Interface changes in a minibinder against a PAS domain-containing protein

The surface covered by the binder centred on a helical stretch of the target, a PAS domain-containing protein from Hyphomicrobiales. Target residues A70, L74, V76, V77 and L80 formed a hydrophobic track, edged by the polar D73, Q78 and R82. A target loop carrying A28, D29, R30 and F32 lay alongside, as did W110 and L116. All structures and outcomes described here were computed by a structure prediction model, and none was tested experimentally.

Target sequence: MSSSPDGEAPFLESVLGRMNGFLYRCRADREFTMLELTSGFQRCFGFDASEVLGNRVRSFASLIHPDDGAAVDLAVVQGLGRRKNWTINYRLLHSAGHYVWVHEDGGGVWDEAGGLVFLEGAVFDMHHLYASLESQFNAGAAREG

Starting binder sequence: MLTDEELYEILSRYFPDNPELIEVVFEMAGIPGFYEVLEESKNPEEMSRRLLELLIEYFRKRNR

Predicted structure:
């Protein structure tokens, strides 16, 4: 079952293991059908990646908070329409049943003929990022009191 | 049949304060199926998703 995971990318796996979030590549489709998810997806959000890859159990789109779906769709429309990356904050379901705010930097993958092949990007847990930045600011700010 | 001005006014109601998005969606009016999306969508979630699907299909077909 397990392939030899470390032979060619020990640095990449080490760095991705430190990320409070995940990288993805998905089909260009309305379900955002995931083809690749890095380990941070399961570590940060609890779902086994195999449930989402290929929409085996559920689509990635179904994990987006229903009130945020339109904003995510439109960010992608805007980015694709201009051949630019999009950035968007939205809520992603955790397997424990609560929503987590995330930040995404994403973009289209275009072939040499200008056709759209995939979407891909990075998704970050906003809570972890905010807590880390707040700790750093508070440590620095303590000196000015 | 909608004039450019009428279309722009409709899009401005759907996407207030987002001129770049409005411009992108306005340019989509040349894609077959666009006006069906405007007429048939029942809510913003449906419209947003159908606009996304329309644009994706448009760009995927350019490979052919």
């Amino acid at each position: 079952m397990s392939s030899s995971p470390d032979g060619e990318a020990p640095f990449l796996e080490s760095v991705l293991g430190r990320m409070n979030g995940f990288l993805y590549r998905c089909r260009a489709d309305r379900e955002f059908t995931m083809l690749e998810l890095t380990s941070g997806f399961q570590r940060c959000f609890g779902f086994d990646a195999s449930e989402v890859l290929g929409n085996r159990v559920r689509s990635f789109a179904s994990l987006i908070h229903p009130d945020d779906g339109a904003a995510v769709d439109l960010a992608v429309v805007q980015g694709l329409g201009r051949r630019k990356n999009w950035t968007i904050n939205y809520r992603l379901l955790h397997s424990a049943g609560h929503y987590v705010w995330v930040h995404e930097d994403g973009g289209g993958v275009w072939d040499e003929a200008g056709g759209l092949v995939f979407l891909e990007g990075a998704v970050f847990d906003m809570h972890h990022l905010y807590a880390s930045l707040e700790s750093q600011f508070n440590a620095g700010a303590a000196r000015e009191g | 049949m909608l004039t450019d001005e009428e279309l722009y006014e409709i899009l401005s109601r759907y996407f207030p304060d987002n001129p770049e998005l409005i411009e992108v969606v306005f340019e989509m009016a040349g894609i077959p199926g666009f006006y069906e999306v405007l007429e048939e969508s029942k809510n913003p979630e449906e419209m947003s998703r159908r606009l996304l699907e329309l644009l994706i299909e448009y760009f995927r077909k350019r490979n052919r």

The 64-residue binder met this surface mainly through its second and fourth helices. Each mutant was made from, and compared with, the best design so far, called the incumbent. Changes always refer to the binder, and target residues are identified as such.

Mutant 1 combined F15→M, E20→R, L51→F and F59→Y and was far inferior by the score. In the incumbent, the loop residue F15 lay against target L74, and E20 in helix 2 hydrogen-bonded to target Q78. In helix 4, L51 grazed target V77, while F59 rested on target L80, W110 and L116. The mutant had no reliable pose. An arginine near target R82 or a hydroxyl in a hydrophobic site could have been unfavorable, but the four effects were inseparable.

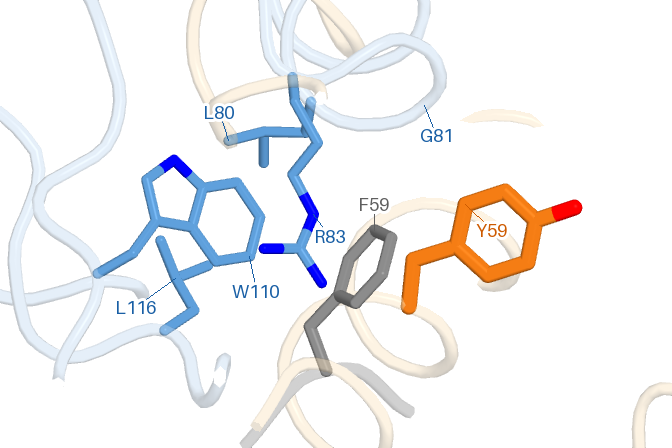
F59→Y overlaid on the incumbent's pose near target L80, W110 and L116, with the old side chain gray, the new one orange and target residues blue. Dashes in these pictures mark polar contacts in a single prediction; some don't hold up in repeat predictions, and the text doesn't count them.

Mutant 2, with F15→E, L21→Y, R49→L and I56→A, was also far inferior and could not be placed with confidence. L21 in helix 2 had touched target L74 and Q78. In helix 4, R49 had formed a salt bridge with target D73, and I56 had covered target A28 and D29. Leucine cannot form that bridge, alanine offers less surface, and glutamate is a poor partner for target L74, so several causes were plausible.

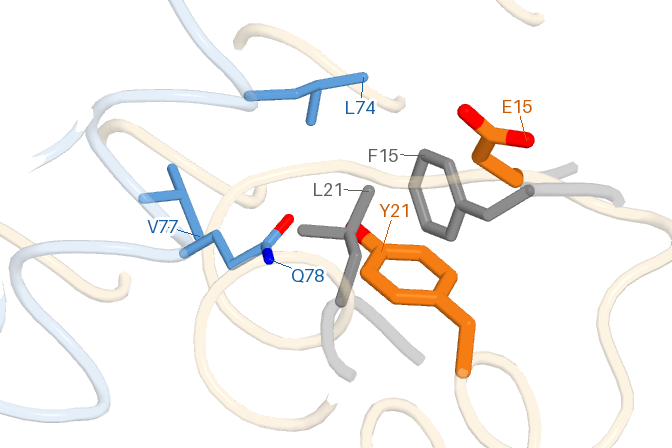
L21→Y and F15→E overlaid on the incumbent's pose, with target L74, V77 and Q78.

E53→D and N63→P, in mutant 3, left the design about level by the score. E53 in helix 4 had formed a salt bridge with target R30, whereas the shorter aspartate only touched that residue. In the terminal loop, proline lost the contact of N63 with target G115. Neither interaction appeared essential, and the incumbent was retained.

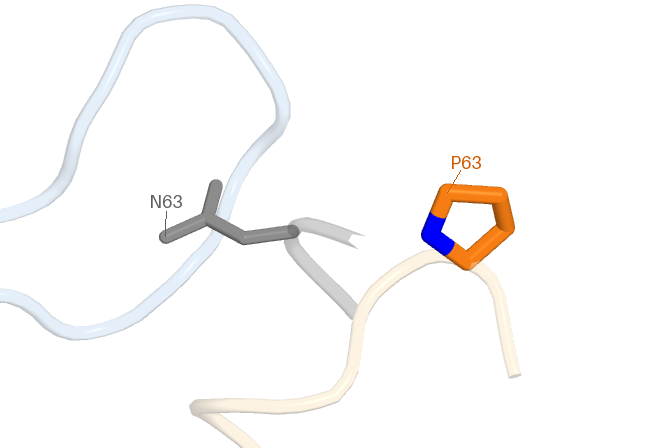
N63→P, with the old binder overlaid on the new pose and no target residue near enough to draw.

Mutant 4 carried V24→I, S48→A, R49→K and R62→N and proved far inferior. In helix 2, I24 touched target Q78 and R82, where valine had touched V77, G81 and R82. In helix 4, A48 kept the contacts of serine with target A70 and L74, but K49 made no salt bridge with target D73. N62 removed a positive charge from the terminal loop near target R83. The backbone hydrogen bond from F59 to target L116 also disappeared, and the loss of these two polar anchors may have contributed.

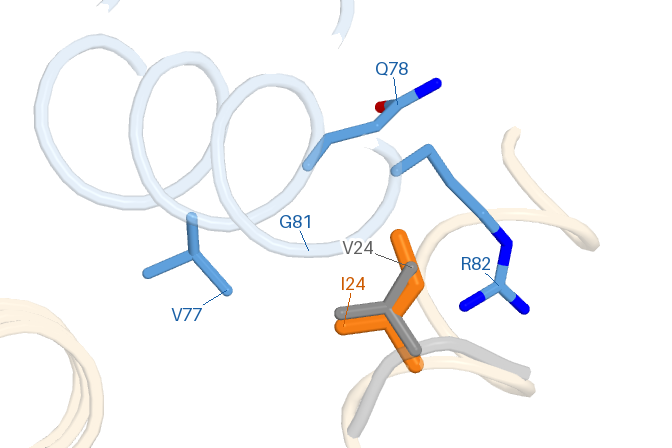
V24→I with target V77, Q78, G81 and R82.

The pair N18→Q and E20→Y made mutant 5 far inferior by the score. The loop residue N18 had only brushed target Q78, and glutamine found no stable partner. Y20 lay against target Q78 and R82 without the hydrogen bond that glutamate had made. Although S48 gained a hydrogen bond to target D73, E27 lost its salt bridge with target R82 and F59 left target L116, touching G81 instead. These distant effects suggested a shift of the whole binder.

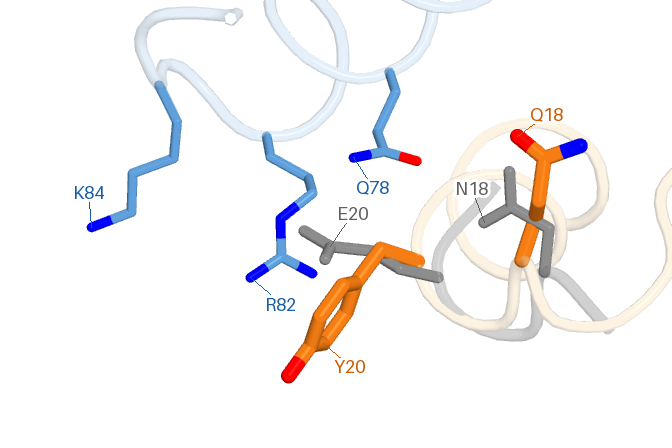
E20→Y and N18→Q with target Q78, R82 and K84.

Mutant 6 introduced E23→Y, R49→Y, L51→N and L52→T and was far inferior, with no dependable pose. The tyrosines replaced residues that had formed salt bridges, E23 in helix 2 with target R82 and R49 with target D73. L52 had sat at the centre of the interface against target F32, D73, V76 and V77. Threonine would probably fill that site poorly, and both it and asparagine favor helices less than leucine does.

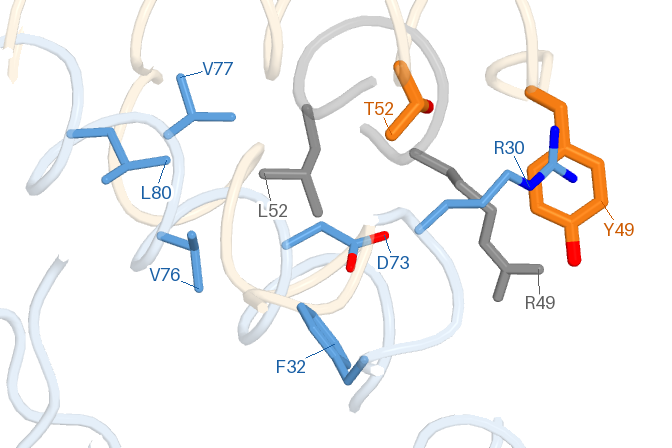
L52→T and R49→Y overlaid on the incumbent's pose, with target R30, F32, D73, V76 and V77.

With F59→V and R62→N, mutant 7 was far inferior by the score. No trustworthy complex emerged. Valine is short and branched next to the backbone, so it may have failed to span target L80, W110 and L116 as phenylalanine had. Removing R62 should have eased repulsion from target R83, although its effect was not isolated.

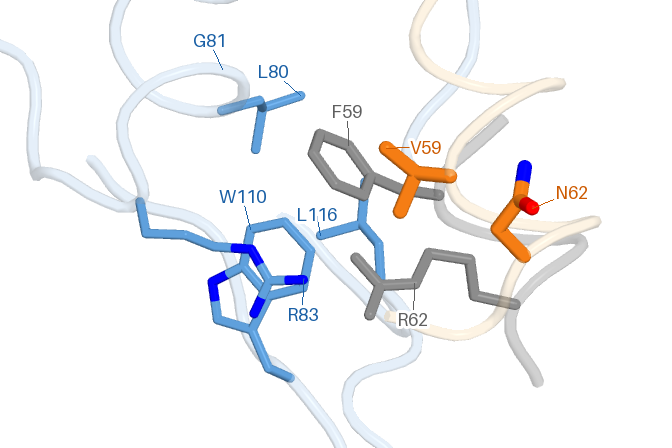
F59→V and R62→N with target L80, R83, W110 and L116.

Mutant 8 comprised L21→I, E23→S, F59→I and R62→L and was likewise far inferior, its placement uncertain. Two helical residues, one facing target L74 and the other target L80, became β-branched, and serine could not replace the salt bridge of E23 with target R82. Keeping positions 21 and 59 hydrophobic was not sufficient in this combination.

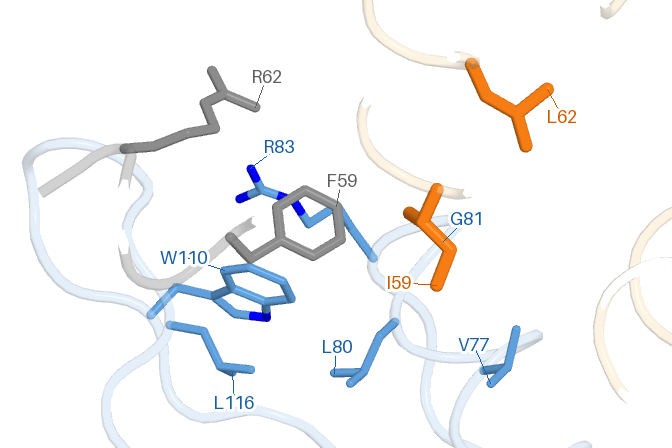
F59→I and R62→L overlaid on the incumbent's pose, with target L80, R83, W110 and L116.

L21→W and V25→W gave mutant 9, which was far inferior by the score. L21 had fitted against target L74 and Q78, and V25, one turn along helix 2, had only just reached target V77. No pose was predicted with confidence. Two adjacent indole rings may have crowded the target helix or the binder's own core.

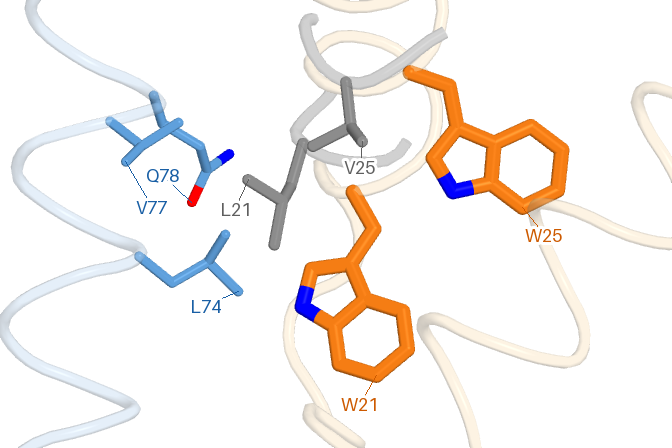
L21→W and V25→W with target L74, V77 and Q78.

Mutant 10, carrying E23→D and L55→K, was far inferior and lacked a reliable pose. Aspartate preserved the charge that had paired with target R82, though with less reach. L55 in helix 4 had lain on target V77 and L80. Burying a lysine against those nonpolar side chains seemed the likelier liability.

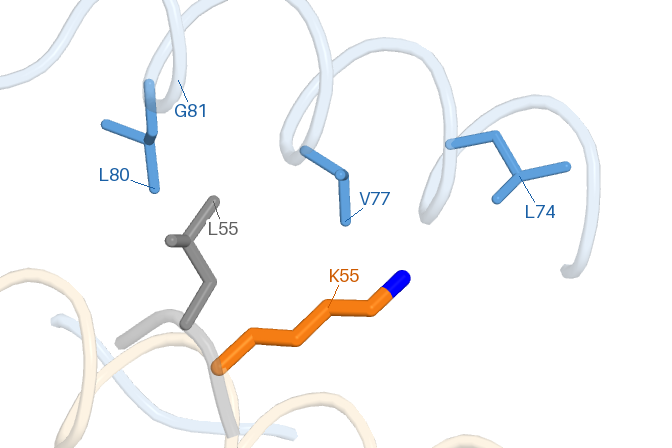
L55→K overlaid on the incumbent's pose, with target L74, V77, L80 and G81.

In mutant 11, S48→T and L55→M produced a design far inferior by the score. Its position on the target was unresolved. Threonine added a methyl group where serine had approached target A70 and L74, and methionine put a more flexible chain where leucine had met target V77 and L80. Both changes were conservative, and the original contacts did not explain so large a decline.

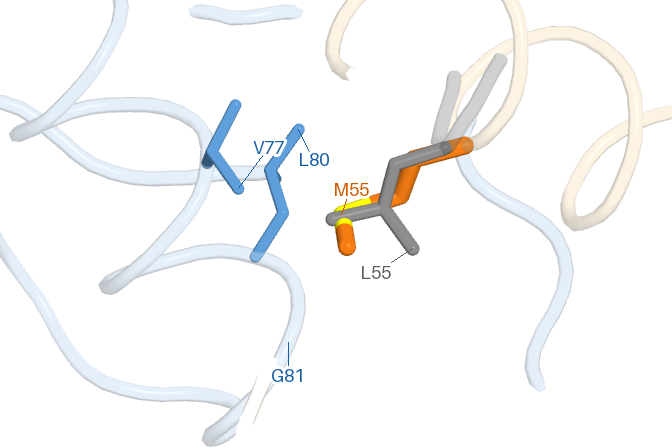
L55→M with target V77, L80 and G81.

Mutant 12, with E20→D and I56→L, was roughly equal to the incumbent. D20 kept the hydrogen bond to target Q78 and added a salt bridge with target R82, while L56 covered target A28 and D29 as isoleucine had. Elsewhere, R60 gained contact with target A28 and L55 lost contact with target L80. Similar chemistry appeared to be tolerated at both positions, but neither change was carried forward.

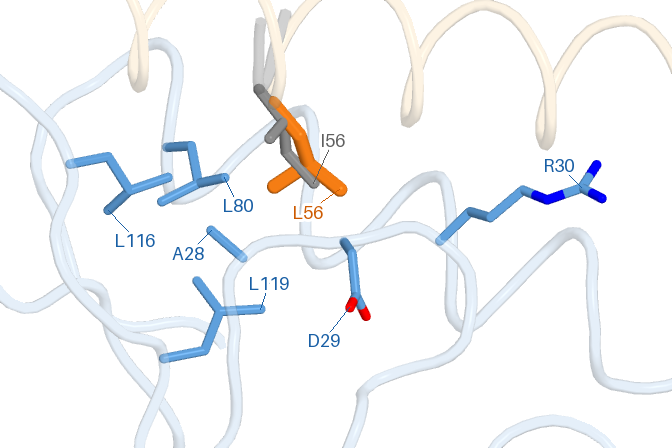
I56→L with target A28, D29, R30 and L116.

E20→W and R62→D left mutant 13 far inferior by the score. It could not be positioned reliably. An aspartate near target R83 might have been expected to help, but tryptophan replaced the carboxylate that had hydrogen-bonded to target Q78. Together with the arginine and tyrosine mutants, this suggested that position 20 preferred an acidic residue, although none of those changes was tested alone.

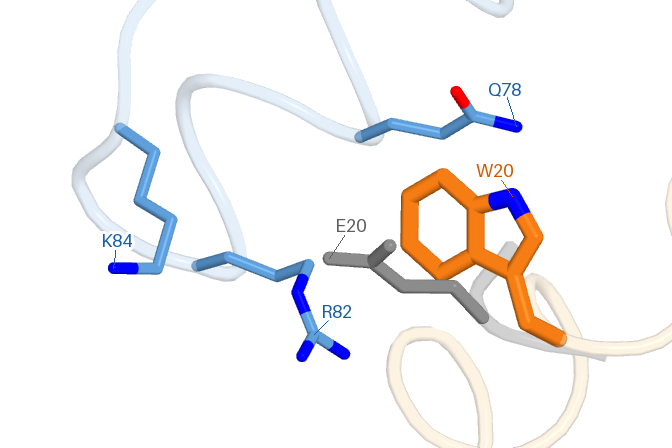
E20→W with target Q78, R82 and K84.

Mutant 14 paired L21→E with L52→Y and was far inferior, again without a credible pose. Glutamate introduced a charge where leucine had covered target L74. Tyrosine brought a larger, hydroxyl-bearing ring to the site enclosed by target F32, D73, V76 and V77. Either could have disrupted the hydrophobic centre of the interface.

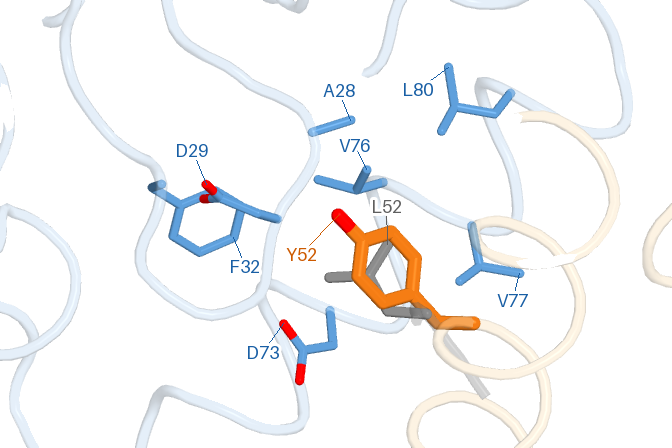
L52→Y with target F32, D73, V76 and V77.

The changes L21→F and S48→A made mutant 15 inferior by the score. F21 kept the contact with target L74, reached V77 and formed a hydrogen bond involving backbone with target Q78. A48 touched target A70 but no longer L74, which N18 now contacted. The ring may have altered how the binder sat around target L74, but the contacts gave no clear cause.

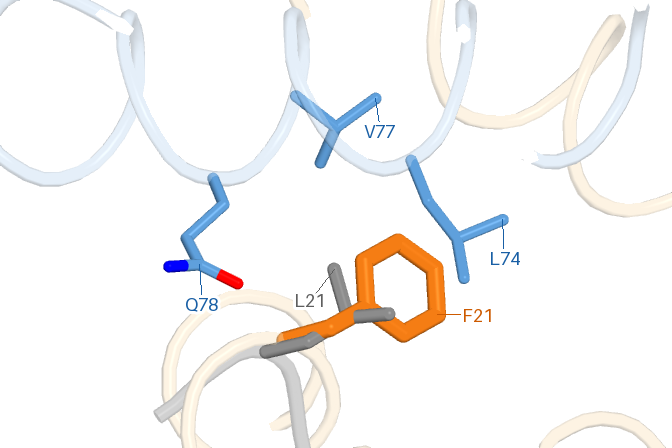
L21→F with target L74, V77 and Q78.

Mutant 16, with F59→L and N63→P, was superior by the score and became the incumbent. L59 preserved the contacts with target L80, W110 and L116, including the backbone hydrogen bond to L116. P63 lay against target A113 and G114, whereas asparagine had touched G115. Leucine may have suited the site by supplying hydrophobic bulk without β-branching, and proline may have stiffened the tail. Proline had brought no gain in mutant 3, but neither change could be credited alone.

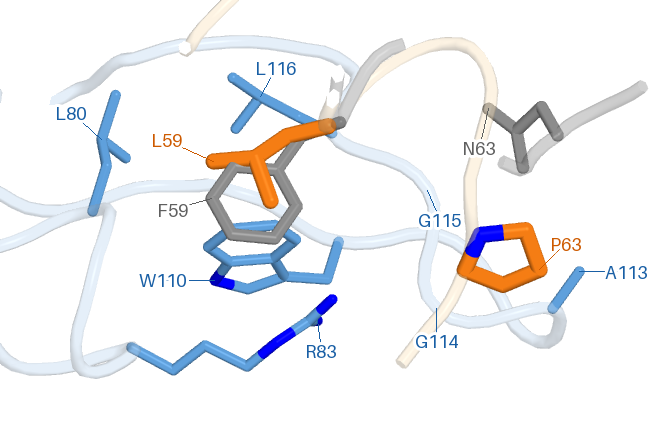
F59→L and N63→P with target L80, W110, A113, G114 and L116.

R49→K and R64→Q, in mutant 17, were together superior to the new incumbent and were both carried forward. K49 retained the salt bridge with target D73, packed against it and added a hydrogen bond to the backbone of target R30. Arginine had held its positive charge close to that of R30. At the binder's C terminus, R64 had touched target R83, while glutamine had no persistent contact. Less repulsion at these two target arginines was a plausible explanation, although lysine had not kept the bridge in mutant 4.

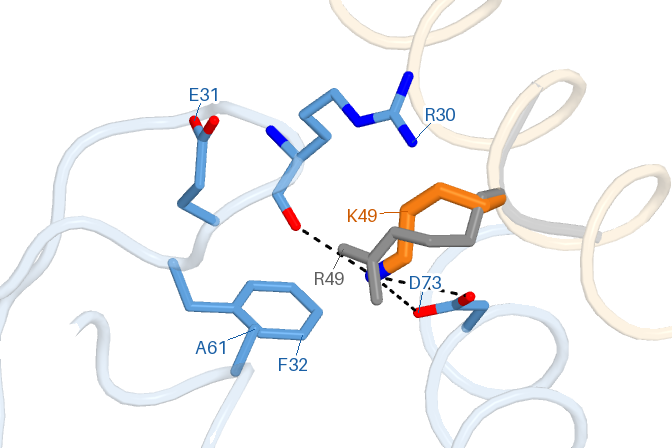
R49→K with target R30, F32 and D73.

Mutant 18 added V24→I, M47→L, S48→A and R62→N and was superior by the score, replacing the incumbent. I24 touched target Q78, G81 and R82 but gave up V77. A48 stayed against target A70 and L74 while losing the hydrogen bond that serine had made to D73 in the incumbent. Positions 47 and 62 had no stable target contact before or after. Q64 now touched target R83, and K49 and R60 each lost a hydrogen bond involving backbone. These contacts did not account for the gain, which may have reflected the stronger helix preference of alanine or better internal packing. Three of these changes, together with K49, had made up the far inferior mutant 4, so their effect evidently depended on the surrounding sequence.

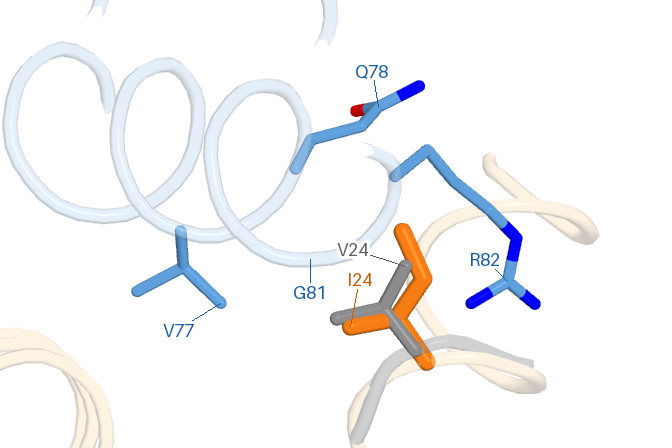
V24→I with target V77, Q78, G81 and R82.

Mutant 18 was the best design overall, far superior to the start by the score, and its interface was predicted with confidence. It carried V24→I, M47→L, S48→A, R49→K, F59→L, R62→N, N63→P and R64→Q.

Final binder sequence: MLTDEELYEILSRYFPDNPELIEIVFEMAGIPGFYEVLEESKNPEELAKRLLELLIEYLRKNPQ

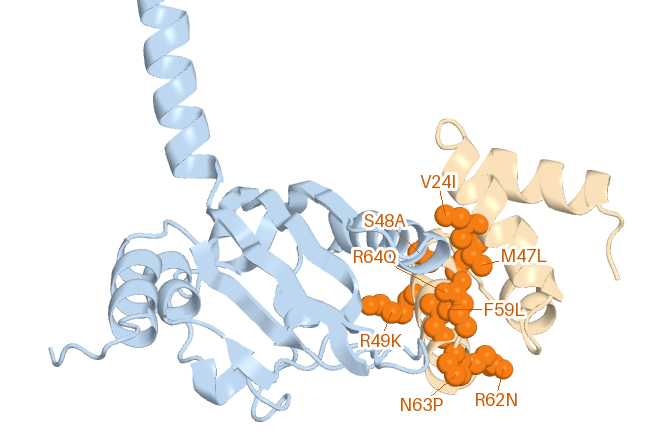
The whole final complex, with the target pale blue, the binder pale orange and side chains differing from the start as orange spheres.

For this target, the predictions favored a hydrophobic centre built from leucines: L21 against target L74 and Q78, L52 against target F32, V76 and V77, L55 against target V77 and L80, and L59 against target L80, W110 and L116. Around these lay F15 on target L74, a small residue at 48 facing target A70, valine or isoleucine at 24 near target G81, and isoleucine or leucine at 56 over target A28 and D29. At the rim, they favored acidic residues at 20 and 27 for target Q78 and R82, a positive residue at 49 for target D73, and a tail with proline at 63 and no arginine at 62 or 64 near target R83.

The predictions disfavored charges or added aromatic bulk at 21, 52 and 55, β-branched residues at 59, and large or basic residues at 20. Even a mutant with methionine at 55 fared poorly. Because every mutant carried several changes, these preferences remained inferences about combinations.